Target, a DUF982 domain-containing protein from Rhizobium: MTTQWWDKTLMLETRQAGRAVAINSAERAADFLLNEWPAENTGEAYEDAKRAVLAAHEGRITAEEVREAIIKAAREDGVFVYGR

Starting design, a 71-residue minibinder: NYEEELKRIRRNFKDLIRFASYAVEEIIRKAEEMSGEELRKMIESYSSLILSALSKLLKRLERVIEKMEQQ

Here is the predicted structure of the unmutated complex.
Amino acid sequence: MTTQWWDKTLMLETRQAGRAVAINSAERAADFLLNEWPAENTGEAYEDAKRAVLAAHEGRITAEEVREAIIKAAREDGVFVYGR
Amino acid sequence: NYEEELKRIRRNFKDLIRFASYAVEEIIRKAEEMSGEELRKMIESYSSLILSALSKLLKRLERVIEKMEQQ
């Protein structure tokens, strides 16, 4: 099973103000969620996004579904998403 | 200041531990449904994600320790 290449790059706020990161794979998504997520307080959608990345990595869900899970987590945690 | 960065690193380790627990839960759930080769690939894949994140966090911690030793 392989990670599907994303049709549209997800652009998210980083810990550095005024800088955005491009996320276009499940591996990059995992790294961002685990090492670079800018929110100080995270909720259940963030936990769900971590689970979604694992599901996508094994091919169980699509890249689009992971992208949506991360957007939901960003919305809940107050992380800005560019290009809405 | 080093205290804020250390607190962030501590939090990221806690998140990584939870991520690893989700991975273990998924492996256990799927173990009865998968061939040995499929299971081996899943474990290798999840381990790769976890070890990469762990290596990055350790490098961040080492940089903080290095800066503290230079004061």
């Amino acid at each position: 099973m392989t990670t599907q290449w994303w049709d549209k790059t997800l652009m998210l706020e980083t810990r550095q103000a005024g800088r955005a990161v491009a996320i276009n794979s499940a591996e990059r998504a995992a790294d961002f969620l685990l090492n670079e997520w800018p929110a100080e307080n995270t909720g259940e959608a963030y936990e769900d996004a971590k689970r979604a990345v694992l599901a996508a990595h094994e091919g169980r869900i699509t890249a689009e579904e992971v992208r949506e899970a991360i957007i939901k987590a960003a919305r809940e945690d107050g992380v800005f998403v560019y290009g809405r | 200041n080093y205290e804020e960065e250390l607190k962030r690193i501590r939090r990221n380790f806690k998140d990584l531990i939870r991520f690893a627990s989700y991975a273990v839960e998924e492996i256990i759930r799927k173990a009865e449904e998968m061939s040995g080769e499929e299971l081996r690939k899943m474990i290798e894949s999840y381990s790769s994600l976890i070890l990469s994140a762990l290596s990055k966090l350790l490098k961040r911690l080492e940089r903080v320790i290095e800066k503290m030793e230079q004061q």

The site was largely helical, with target Leu34 and Leu54 forming a hydrophobic patch among charged residues, including Arg15, Glu47, Lys50, Glu58 and Arg60. The binder met it with two helices, the first presenting Phe19 and Tyr22 and the second Tyr46, Leu49 and Ala53. All structures and effects on binding described here were computed, not measured.

## Variant 1

With Leu16Lys + Tyr46Trp + Ala53Gly in place, the binder was predicted to bind more loosely than the starting design. Binder Lys16 gained hydrogen bonds to target Leu34 and Asn35, but the tryptophan lost the tyrosine's hydrogen bond to target Glu58, and the glycine lost packing against target Leu34.

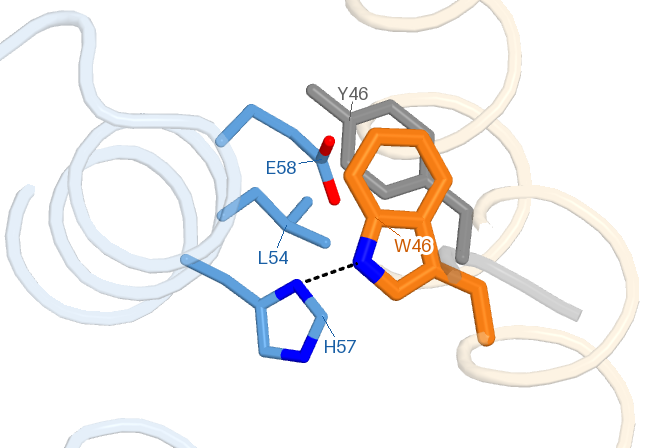
Tyr46Trp beside target Leu54, His57 and Glu58, with the old side chain gray, the new one orange and target residues blue. Throughout, dashed lines are the polar contacts of just the one model drawn; only those that persist from model to model count as bonds in the text.

## Variant 2

This variant carried Leu16Phe + Glu26Pro + Leu49His. Predicted affinity worsened sharply, and no reliable binding mode emerged. Binder Glu26 had paired with target Arg60, and binder Leu49 had rested against target Glu27 and His57. Proline may also have disrupted the first helix.

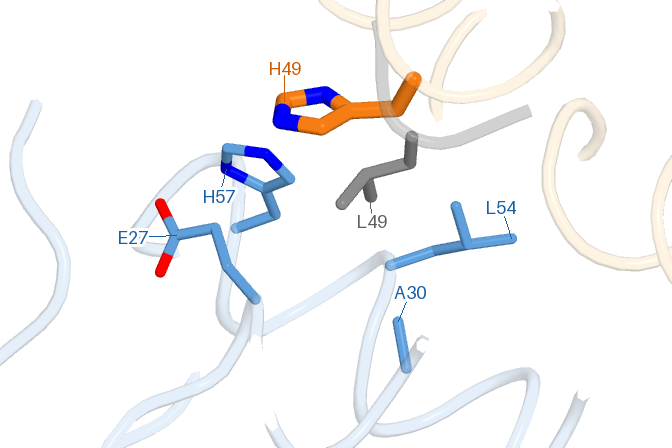
Leu49His, overlaid on the earlier design's pose, near target Glu27, Ala30, Leu54 and His57.

## Variant 3

When Arg18Gln + Tyr22Val + Ala23Ser was modeled, the complex was greatly destabilized and its geometry became uncertain. The edits removed a charge paired with target Glu47 and a ring lying against target Lys50 and Arg51, and made a contact with target Leu54 polar.

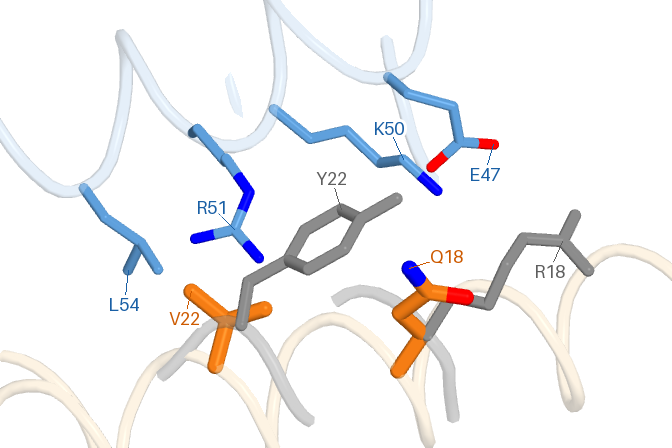
Tyr22Val and Arg18Gln with target Glu47, Lys50, Arg51 and Leu54.

## Variant 4

With Tyr22Asp + Ala23Tyr + Leu57Ser, the binder was predicted to bind far more loosely and could not be placed with confidence. Aspartate may have repelled target Glu47, formerly a hydrogen-bond partner, and the new tyrosine may have crowded target Leu54.

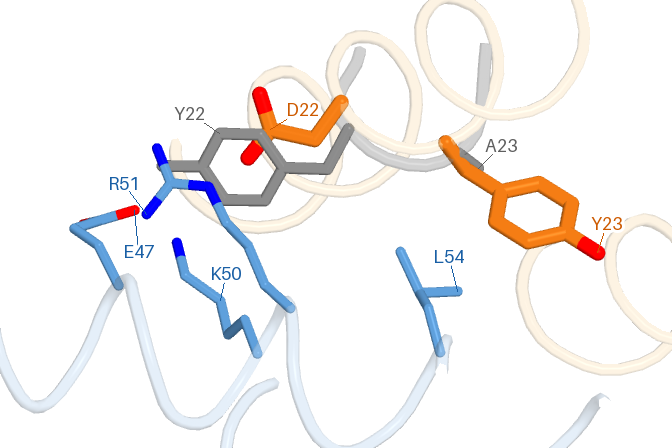
Tyr22Asp and Ala23Tyr, overlaid on the earlier design's pose, near target Glu47, Lys50, Arg51 and Leu54.

## Variant 5

The next edit was Asp15Ser, in the first helix. Predicted affinity improved. The aspartate had formed a salt bridge with target Lys50 but lay close to target Glu47. Serine hydrogen-bonded to target Tyr46 and Lys50, probably keeping useful polar contacts while relieving repulsion. This became the best design so far and the base for further edits.

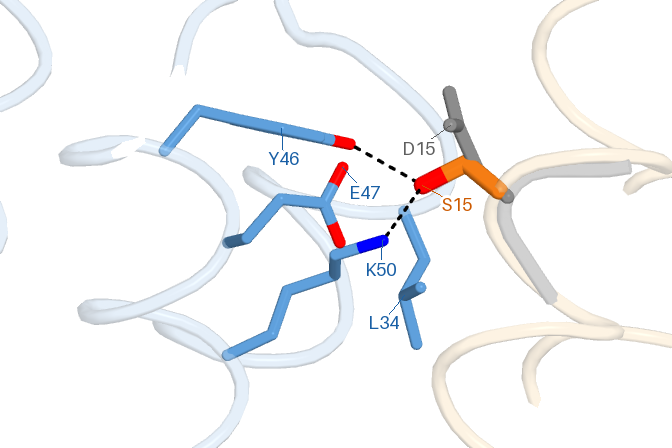
Asp15Ser with target Leu34, Tyr46, Glu47 and Lys50.

## Variant 6

When Arg8Phe + Arg29Lys + Leu57Asn was modeled, the complex was stabilized, and all three edits were carried forward. Binder Arg8 had faced the like charge of target Arg15, whereas phenylalanine packed against target Arg15 and Glu36. Binder Arg11 also gained hydrogen bonds to the target backbone at Trp37 and Ala39. The other two new residues made little contact, although no edit's contribution was isolated.

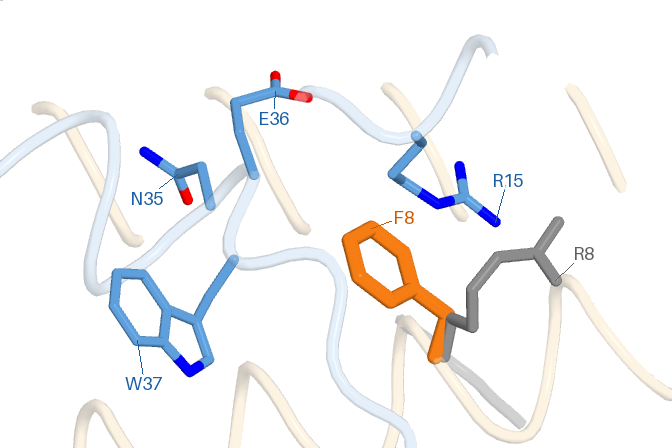
Arg8Phe with target Arg15, Asn35, Glu36 and Trp37.

## Variant 7

Once Phe19Trp + Glu26Phe + Met42Glu was introduced, the binder was expected to bind far more loosely than the best design so far. Tryptophan retained the contacts with target Leu34, Lys50 and Leu54, but binder position 26 lost its salt bridge to target Arg60, and the new glutamate approached acidic target Glu58.

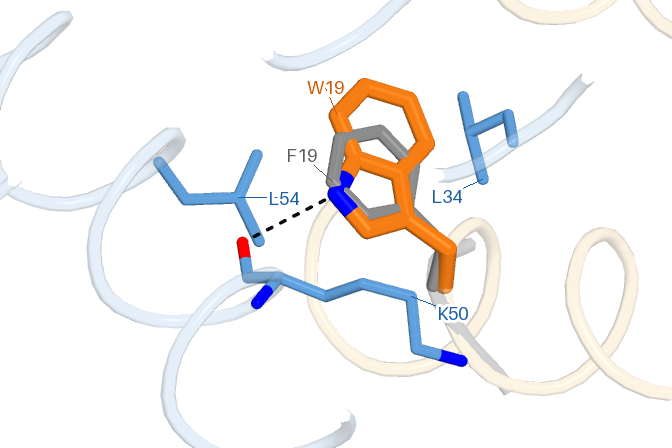
Phe19Trp with target Leu34, Lys50 and Leu54.

## Variant 8

This variant combined Phe8Ala + Arg18Tyr + Tyr46Met. Computed affinity fell steeply. Alanine only grazed target Arg15, the new tyrosine gave up the salt bridge to target Glu47, and methionine kept packing against target Leu54 but lost the hydrogen bond to its backbone.

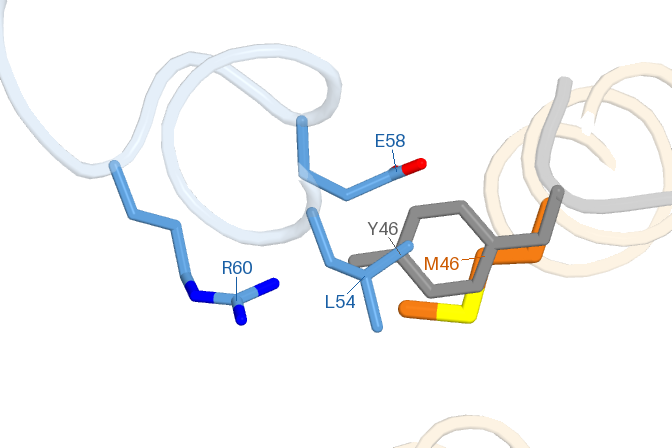
Tyr46Met with target Leu54, Glu58 and Arg60.

## Variant 9

When Glu5Leu + Met42Gln + Ala53Gly was modeled, the complex was strongly destabilized. Glutamine preserved packing against target Glu58, but leucine lost a salt bridge to target Arg15. Glycine gave up the contact with target Leu34 and may have loosened the second helix.

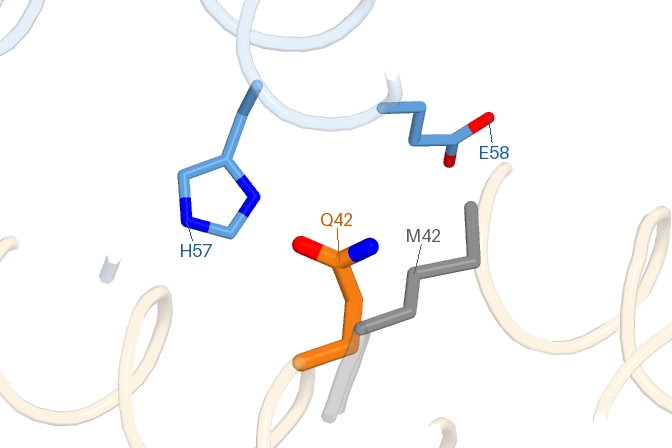
Met42Gln with target His57 and Glu58.

## Variant 10

With Phe8Met alone, the binder was predicted to bind more loosely. Methionine packed against target Arg15 but no longer against target Glu36, and binder Glu5 lost its salt bridge. A flat, rigid ring seemed to suit this surface better than a flexible chain.

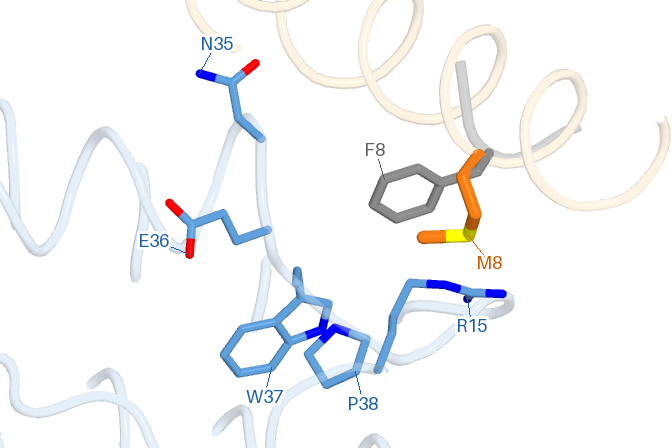
Phe8Met with target Arg15, Asn35, Glu36, Trp37 and Pro38.

## Variant 11

Met42Glu was next made alone, in the second helix. Predicted affinity was about unchanged, and the edit was not kept. In place of packing against target Glu58, glutamate brought a like charge, perhaps offset by its hydrogen bond to target His57. This edit by itself was therefore unlikely to explain variant 7.

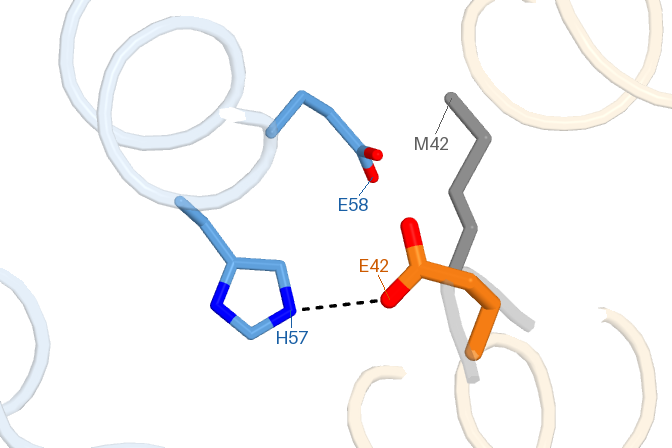
Met42Glu with target His57 and Glu58.

## Variant 12

When Phe19Trp + Lys30Arg + Tyr46Glu was modeled, the complex was greatly destabilized. Arginine gained a salt bridge to target Glu58, but glutamate placed a negative charge near that same residue and lost the hydrogen bond to the backbone of target Leu54. Tryptophan again kept the original packing partners, so its contacts did not explain the decline.

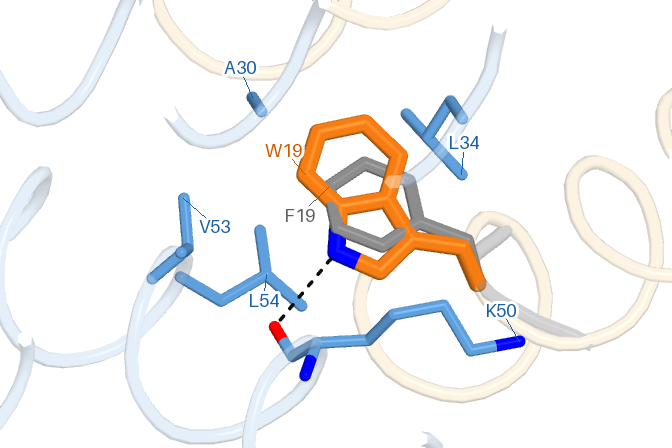
Phe19Trp with target Ala30, Leu34, Lys50, Val53 and Leu54.

## Variant 13

With Met42Leu + Leu49Gln + Ala53Ser, the binder was expected to bind far more loosely, and it took up a different pose. Binder Leu49 had lain against target Ala30 and His57, whereas glutamine met target Phe80 and Val81. Losing that hydrophobic side chain may have unseated the second helix.

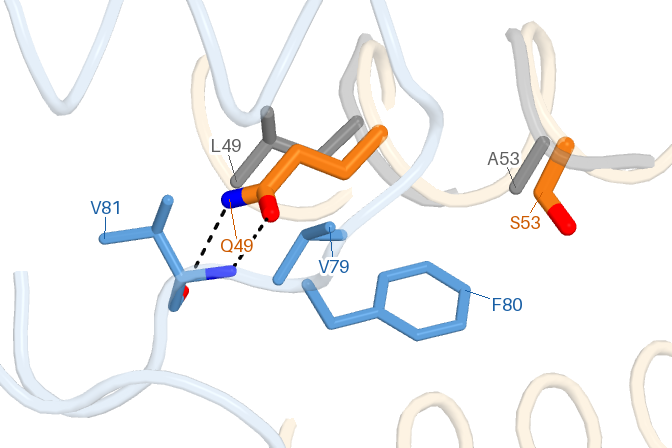
Leu49Gln and Ala53Ser near target Val79, Phe80 and Val81, with the old binder overlaid on the new pose.

## Variant 14

The next edit was Phe8Glu. Computed affinity worsened despite a new salt bridge to target Arg15. Binder Glu5 lost its own bridge to that residue, and binder Arg11 lost its hydrogen bonds to target Trp37 and Ala39. Complementary charge apparently could not replace the ring and the contacts around it.

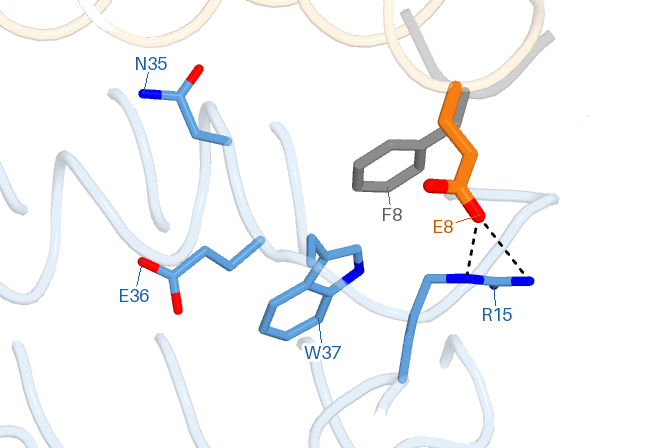
Phe8Glu with target Arg15, Asn35, Glu36 and Trp37.

## Variant 15

When Glu25Phe + Met34Gln + Ala53Glu was modeled, the complex was severely destabilized, with no dependable arrangement of the chains. Binder positions 25 and 34 had made little contact, while binder Ala53 had sat against target Leu34. A larger, charged residue there, near target Asp31, was a plausible cause.

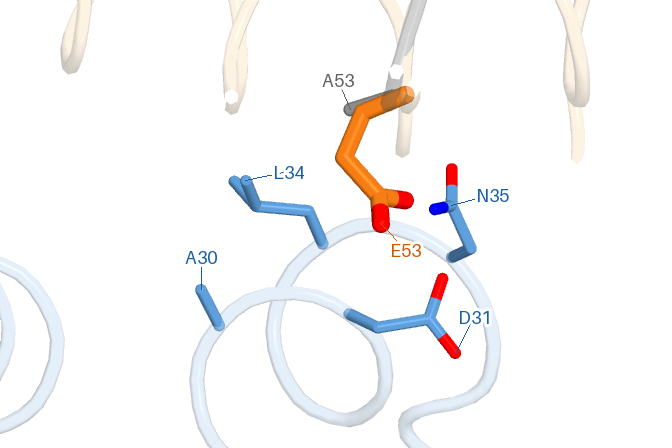
Ala53Glu, overlaid on the earlier design's pose, near target Ala30, Asp31, Leu34 and Asn35.

## Variant 16

With Lys30Trp, the binder was predicted to bind much as before, and the edit was not kept. Tryptophan lay against target Arg60 without lysine's like charge, but binder Glu26 lost its salt bridge to that arginine, so the effects may have canceled.

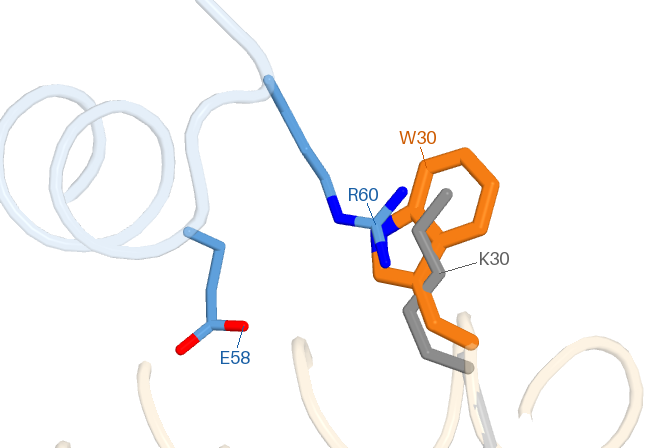
Lys30Trp with target Glu58 and Arg60.

## Variant 17

This variant carried Lys30Val + Met34Arg + Ala53Ser. Predicted affinity improved, and all three edits were kept. Valine removed a positive charge near target Arg60, although binder Lys29 now approached it. In the binder's loop, arginine formed a salt bridge with target Glu58, which methionine had only brushed. Serine kept packing against target Leu34 and added a hydrogen bond to target Asn35. The gain could not be assigned to any one edit.

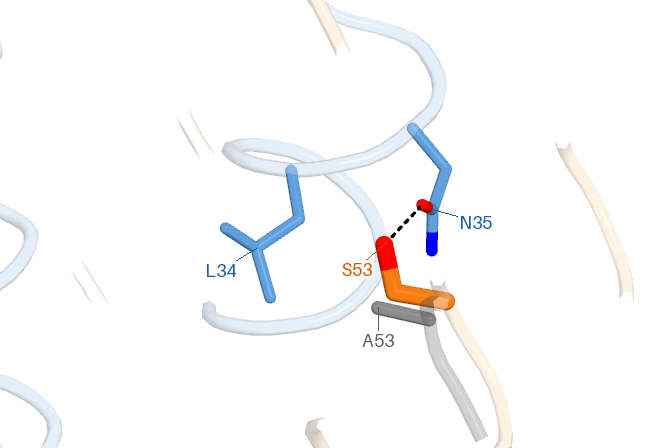
Ala53Ser with target Leu34 and Asn35.

## The resulting design

The best design overall was variant 17: NYEEELKFIRRNFKSLIRFASYAVEEIIKVAEERSGEELRKMIESYSSLILSSLSKNLKRLERVIEKMEQQ

It differed from the start by Arg8Phe + Asp15Ser + Arg29Lys + Lys30Val + Met34Arg + Ala53Ser + Leu57Asn and was predicted to bind far more tightly, through a confidently modeled interface.

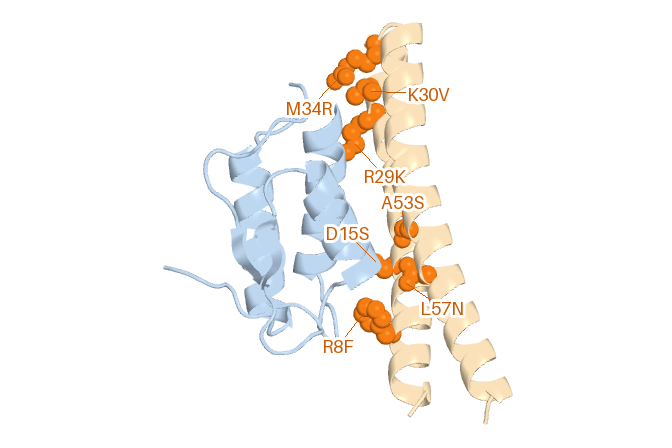
The whole final complex, with the target pale blue, the binder pale orange and side chains that differ from the start as orange spheres.

The predictions favored a binder that covered target Leu34, Leu54 and their surroundings with Phe19, Tyr22, Tyr46 and Leu49, the tyrosines supplying hydrogen bonds as well as packing. Small residues suited binder positions 23 and 53, with alanine at the former and alanine or serine at the latter. These preferences were inferred from combined edits. Single edits gave firmer evidence for serine over aspartate at binder position 15, and for phenylalanine over methionine or glutamate at position 8.

Around this core, the favored design paired binder Glu5, Arg18, Glu26 and Arg34 with target Arg15, Glu47, Arg60 and Glu58, respectively, while binder positions 30 and 42 tolerated some change. The predictions argued against glycine or proline in the binder's helices, acidic residues at its positions 22, 46 or 53, polar replacements for its Leu49, and new salt bridges made at the expense of existing contacts.